# Shaping a nanobody against a transposase helix-turn-helix protein

The target is a transposase helix-turn-helix domain-containing protein from Acanthomorphata, the spiny-rayed fishes, and the sequence here may be a single domain of it. The site is a mostly helical surface where charged and polar side chains surround an exposed phenylalanine.

Target sequence: MVLDSQSRRHKPSVWAFNRVSEWWNIVVPGFTNAQWVQNFRMSEETLDFLCNKLRPVMERQDTSFHECVTLKKRVAIALWKLATGSEYRSSGHLFGVSATTVCWCVQEFCAAAETVLVPE

Starting nanobody (VHH): EVQLQESGGGLVQAGGSLRLSCAASGSISRFNSMGWYRQAPGKQREVVAVILRRGSTDYVDSVKGRFTISRDNAKNTVYLQMNSLKPEDTAVYYCNVLSLRPGAYDEWGKGTLVTVSS

All structures and outcomes here are computed predictions of the interface, not measurements. Residues are numbered sequentially along each chain, not by an antibody scheme.

At the start, the binder's CDR2 loop covers target Phe49, while binder Ser33 and Tyr37 hydrogen-bond to target Asn52. CDR3 gathers around target Arg55, which forms a salt bridge with binder Asp106. Each round mutates the incumbent, the best design so far, and is judged against it.

## The loop edges and the Arg55 side of the target

What happens when N32D and T57I are made together?

The modelled interface deteriorates sharply, and the starting design stays. Binder Asn32 only grazes target Asp48 and Lys72, as binder Thr57 does target Phe49, yet the variant cannot be placed reliably. Repulsion between the new aspartate and target Asp48 is plausible, but either mutation could be responsible.

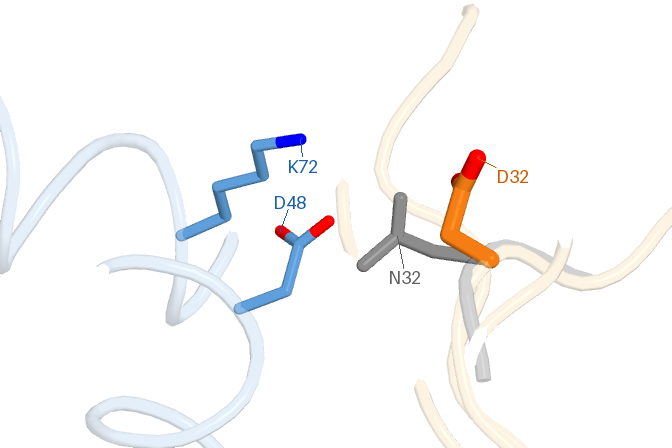
N32D near target Asp48 and Lys72, overlaid on the earlier pose, with the old side chain gray, the new one orange and target residues blue. Only one of the repeated predictions is pictured each time, with dashes for its possible hydrogen bonds; the description keeps to bonds found in a majority of the models.

How does L100S fare alongside D106N?

The calculation disfavors the pair, which is dropped. Binder Asn106 rests against target Glu59 instead of forming the salt bridge to Arg55, and binder Ser100 loses a faint contact with target Thr70. The pose shifts: binder Tyr37 gains hydrogen bonds, but CDR3 releases target Cys68, Thr70 and Leu71. The missing charge may contribute.

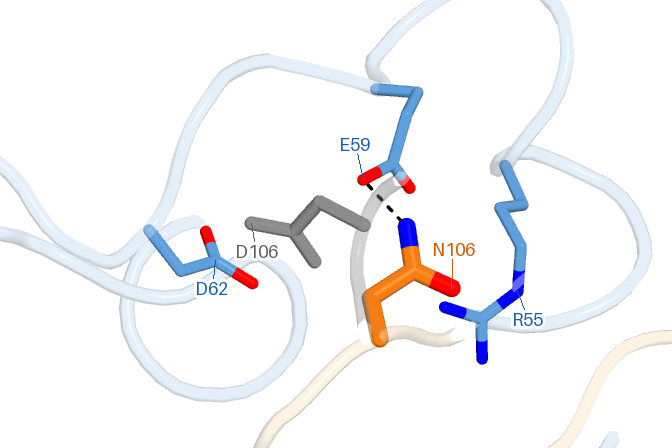
D106N with target Arg55, Glu59 and Asp62, the old binder overlaid on the new pose.

What does L100N do alone?

It is predicted to boost binding and enters the incumbent. Binder Asn100 lightly brushes target Thr70, as leucine does, and also Lys72. Elsewhere, binder Tyr37 gains hydrogen bonds to target Arg55 and the Asn52 backbone, while binder Pro102 leaves target Cys68 and binder Tyr105 loses its backbone bond to Arg55. The benefit may therefore be indirect.

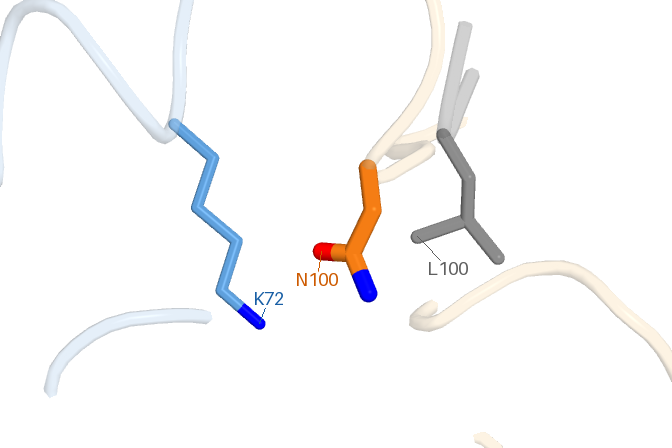
L100N beside target Lys72.

## The helix face around target Asp48 and Asn52

What follows from combining D58I and L98Q?

The pair is strongly disfavored by the calculation and is discarded. In the incumbent, binder Asp58 lies against target Phe49, and binder Leu98 against target Asp48, Cys51, Leu71 and Lys72. The variant has no dependable pose. Polar glutamine may replace leucine's packing poorly, though its effect is not isolated.

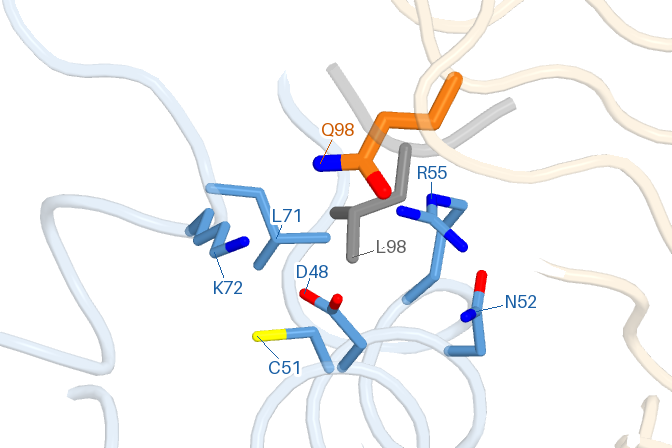
L98Q among target Asp48, Cys51, Asn52, Arg55, Leu71 and Lys72.

How does the interface respond to L52F with S99D?

It deteriorates markedly in the model, so the incumbent stands. Binder Phe52 keeps leucine's contacts with target Glu45 and Phe49 and adds Asp48, while binder Asp99 loses a marginal contact with target Lys72. Binder Ser56 comes off Phe49, and binder Tyr37 loses its bond to the target Asn52 backbone, though other contacts form. These mixed changes do not explain so large a drop.

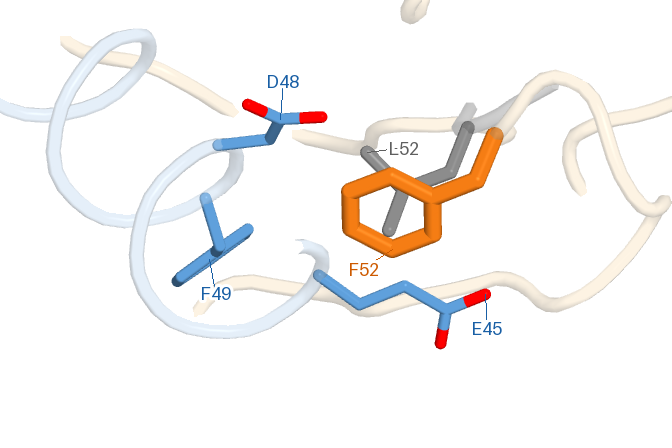
L52F against target Glu45, Asp48 and Phe49.

What is the effect of S33L in CDR1?

It is predicted to diminish binding greatly and is not kept. Binder Ser33 hydrogen-bonds to target Asn52, and with leucine no trustworthy pose emerges. Leucine lacks the hydroxyl and needs more room, which suggests that this spot suits a small polar side chain.

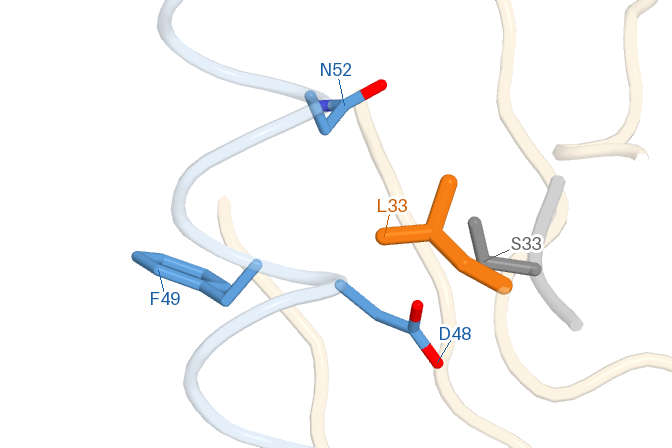
S33L near target Asp48, Phe49 and Asn52.

## CDR3 and its surroundings

What comes of pairing L98W with R101D?

The modelled interface improves, and both mutations join Asn100 in the incumbent. Like leucine, binder Trp98 contacts target Asp48 and Lys72, but it trades Cys51 and Leu71 for Asn52 and Arg55 and hydrogen-bonds to Asn52. Where binder Arg101 only skims target Thr70, Asp101 hydrogen-bonds to both Thr70 and Trp24 of the target.

Binder Gln44 also bonds to the target Pro56 backbone, and binder Asp106 regains its salt bridge, although binder Tyr37, Asn96 and Val97 give up interactions with target Arg55. Tryptophan offers a broad ring with a donor, and aspartate offers acceptors, so both may help.

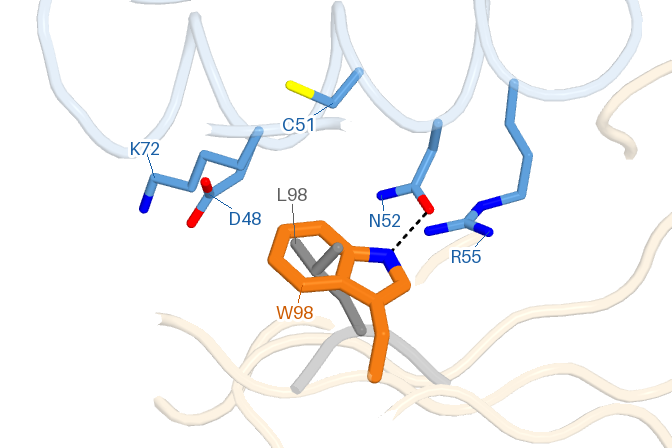
L98W with target Asp48, Cys51, Asn52, Arg55 and Lys72, the old binder overlaid on the new pose.

Where do N96Y and W98H lead?

The calculation heavily disfavors them, and neither is retained. Binder Tyr96 turns a slight contact with target Arg55 into packing and a hydrogen bond, but binder His98 holds none of tryptophan's contacts steadily. Binder Ser33 and Val47 also lose interactions with target Asn52. The gain at Arg55 apparently cannot offset these losses.

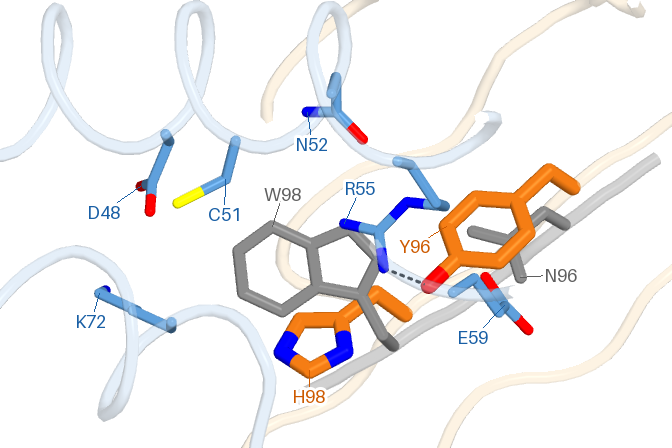
W98H and N96Y with target Asp48, Cys51, Asn52, Arg55, Glu59 and Lys72.

What about T57N together with P102S?

This pair is predicted to diminish binding and is set aside. Binder Asn57 grazes target Phe49 just as threonine does, while binder Ser102 loses proline's light touch on target Asn25. Next door, binder Asp101 no longer bonds to or rests on target Trp24, perhaps because the loop is less constrained.

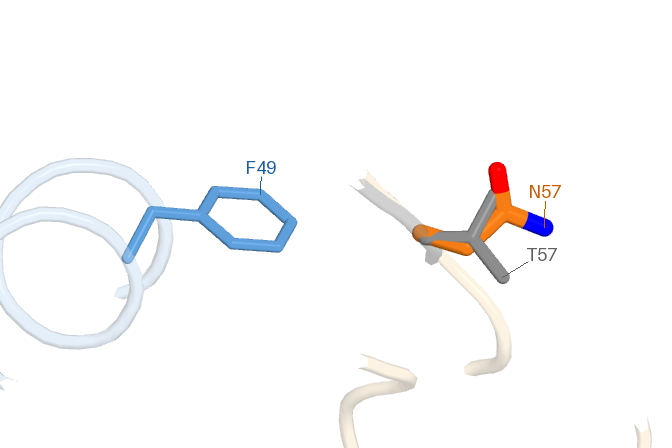
T57N beside target Phe49.

How does P102L behave by itself?

The modelled interface deteriorates, so proline stays. Binder Leu102 finds no lasting contact in place of the faint one with target Asn25, and binder Asp101 again loses target Trp24. With the change isolated, the likely reading is that proline matters for loop shape more than for its own contact.

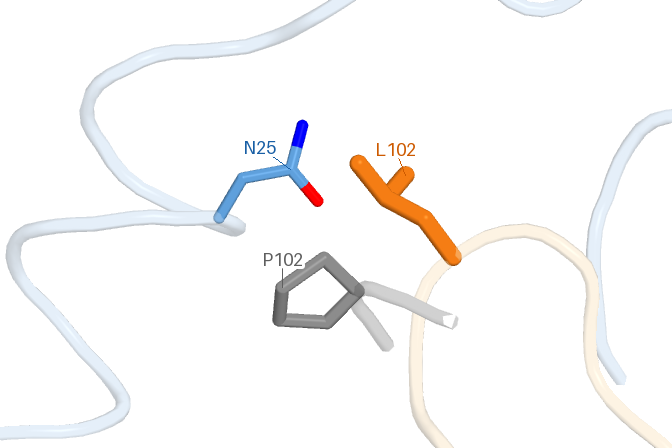
P102L near target Asn25.

What do N96D and A104S do in combination?

They are predicted to diminish binding substantially and are dropped. Binder Asp96 turns a weak contact into a salt bridge with target Arg55, and binder Ser104 loses alanine's brush with target Thr70. Meanwhile binder Trp98 loses its hydrogen bond to target Asn52, binder Val47 leaves that residue, and binder Gln44 releases target Pro56. The new charge pair may come at the expense of its surroundings.

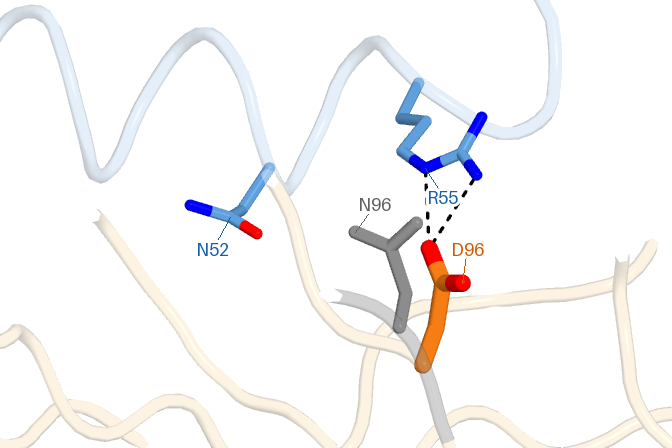
N96D with target Asn52 and Arg55.

## CDR2 and the patch around target Phe49

How is V50I with P102I received?

It is disfavored by the calculation, leaving the incumbent in place. Binder Ile50 covers target Phe49 and Asn52 as valine does, but binder Val47 slips off Asn52, and binder Ile102 makes no stable contact. Since other replacements of this proline also fare worse, the loss cannot be assigned to V50I.

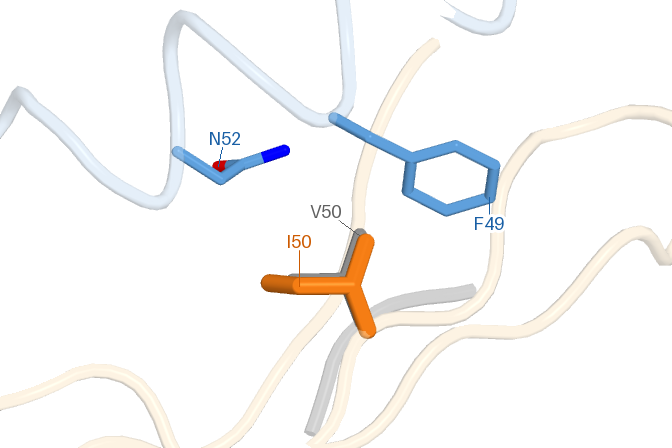
V50I against target Phe49 and Asn52.

What if V50Y is paired with L52V?

The modelled interface deteriorates severely, and the pair is discarded. Binder Val50 and Leu52 together cover target Glu45, Asp48, Phe49 and Asn52, whereas the variant has no convincing placement. Tyrosine may crowd the helix, valine may fall short of it, or both.

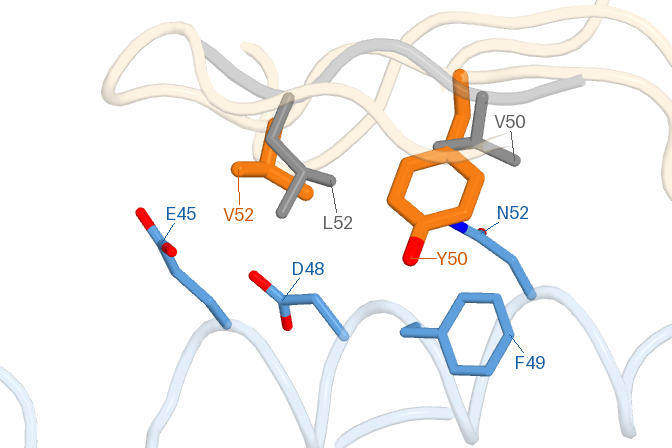
L52V and V50Y with target Glu45, Asp48, Phe49 and Asn52.

What results from L52E plus S56M?

A large loss of binding is predicted, so neither carries forward. Binder Leu52 sits against target Glu45, Asp48 and Phe49, and binder Ser56 hydrogen-bonds to Glu45. The variant's pose is too uncertain to read, but glutamate would face acidic neighbors and methionine would lack serine's hydroxyl.

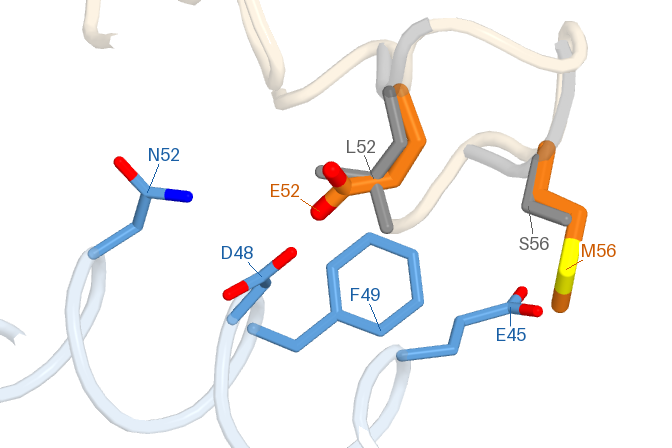
L52E and S56M overlaid on the earlier pose, with target Glu45, Asp48, Phe49 and Asn52.

## The center of the interface and its flanks

What difference does W98F make?

The calculation disfavors it, and tryptophan remains. Binder Phe98 keeps only target Arg55, giving up Asp48, Asn52 and Lys72. Binder Tyr37 gains a bond to Arg55, but binder Gln44 and Val47 lose contacts. An aromatic ring alone seems insufficient; tryptophan's reach and ring NH probably both count.

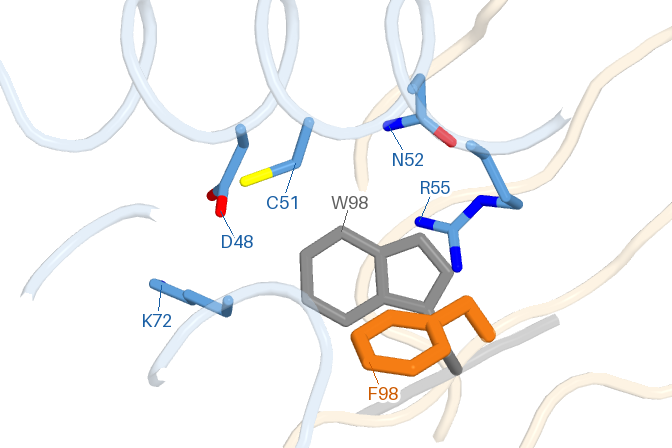
W98F among target Asp48, Cys51, Asn52, Arg55 and Lys72.

How does L52F fare when joined by D101S?

The modelled interface deteriorates steeply, and the incumbent holds. The mutations alter both binder Leu52, on target Glu45, Asp48 and Phe49, and binder Asp101, bonded to target Trp24 and Thr70. No reliable pose results. Both rounds containing L52F go badly, which casts suspicion on it, but neither isolates it.

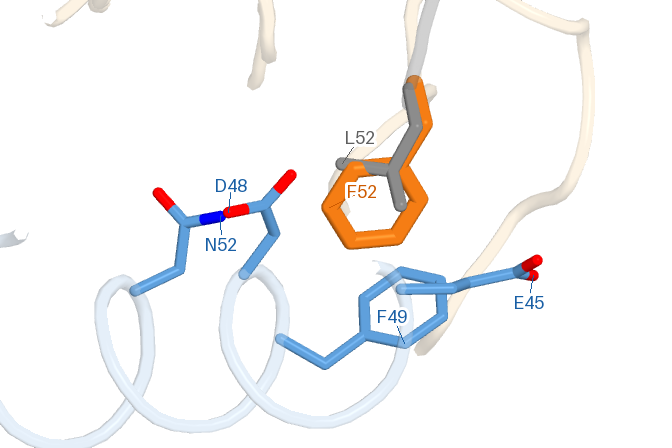
L52F overlaid on the earlier pose, with target Glu45, Asp48, Phe49 and Asn52.

What happens with N100P and D106E?

They are favored by the calculation, and both enter the incumbent. Binder Pro100 still lies against target Lys72, though without the hydrogen bonds that Asn100 by now makes to target Glu44 and Lys72. Binder Glu106 keeps the salt bridge to target Arg55 and adds packing there, despite the like charge of target Glu59 nearby. Binder Trp98 also reaches target Cys51. A stiffer loop and a longer acidic side chain could each contribute.

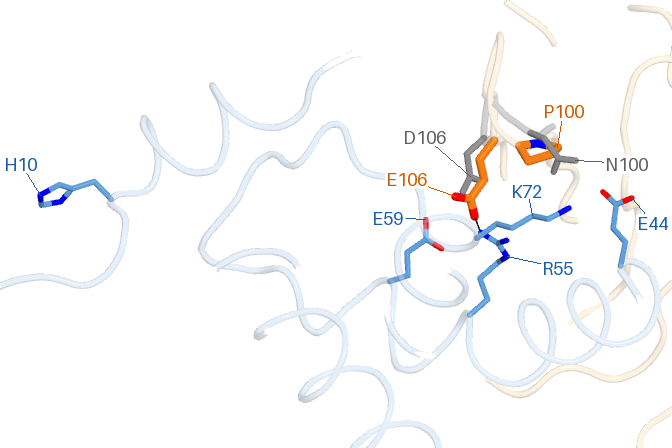
D106E and N100P with target His10, Glu44, Arg55, Glu59 and Lys72.

What does W98F do in company with E106D?

The combination is predicted to diminish binding sharply and is not adopted. Binder Phe98 keeps target Arg55 and Lys72 but exchanges Asp48, Cys51 and Asn52 for Thr70 and Leu71. Binder Asp106 retains the salt bridge without the extra packing. The drop exceeds that for W98F alone, hinting that glutamate matters, although the incumbents differ.

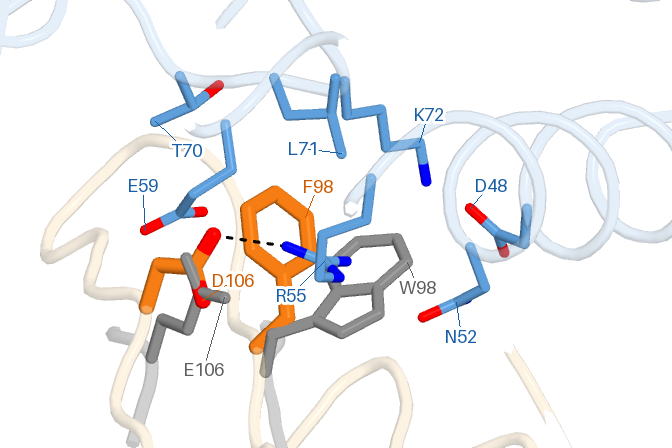
W98F and E106D with target Asp48, Asn52, Arg55, Glu59, Thr70, Leu71 and Lys72.

How does the interface respond to S33T?

The modelled interface deteriorates, so serine is kept. Binder Thr33 preserves the hydrogen bond to target Asn52, but binder Trp98 loses its contact with target Asp48. The added methyl group may crowd this region, in keeping with the larger penalty for leucine.

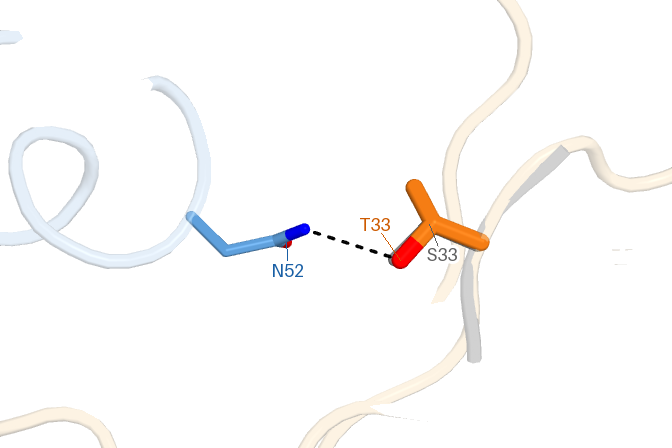
S33T beside target Asn52.

## The interface as a whole

The best design overall carries L98W, L100P (by way of asparagine), R101D and D106E, all in CDR3. The calculation favors it strongly over the start, and its interface is predicted with confidence.

Final sequence: EVQLQESGGGLVQAGGSLRLSCAASGSISRFNSMGWYRQAPGKQREVVAVILRRGSTDYVDSVKGRFTISRDNAKNTVYLQMNSLKPEDTAVYYCNVWSPDPGAYEEWGKGTLVTVSS

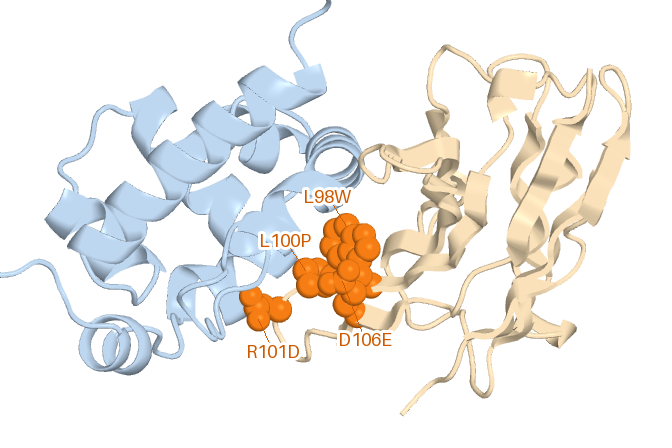
The whole final complex, with the target pale blue, the binder pale orange and side chains that differ from the start as orange spheres.

The predictions favor a binder that surrounds target Asn52 with hydrogen-bonding partners: a small serine at 33, tyrosine at 37 and tryptophan at 98, whose ring also spans target Asp48, Cys51, Arg55 and Lys72. Over target Phe49, they favor the moderate aliphatic side chains of binder Val50 and Leu52, with binder Ser56 bonding to target Glu45. In CDR3, they favor aspartate at 101 for target Trp24 and Thr70, glutamate at 106 for target Arg55, and prolines at 100 and 102, although the gains involving Asp101, Glu106 and Pro100 come only from paired mutations.

They disfavor extra bulk at binder position 33, smaller rings at 98 and loss of the proline at 102. Paired mutations also caution against aromatics at binder positions 50 and 52, acids facing target Glu45 and Asp48, and new bonds to target Arg55 that come with a weaker modelled hold on target Asn52.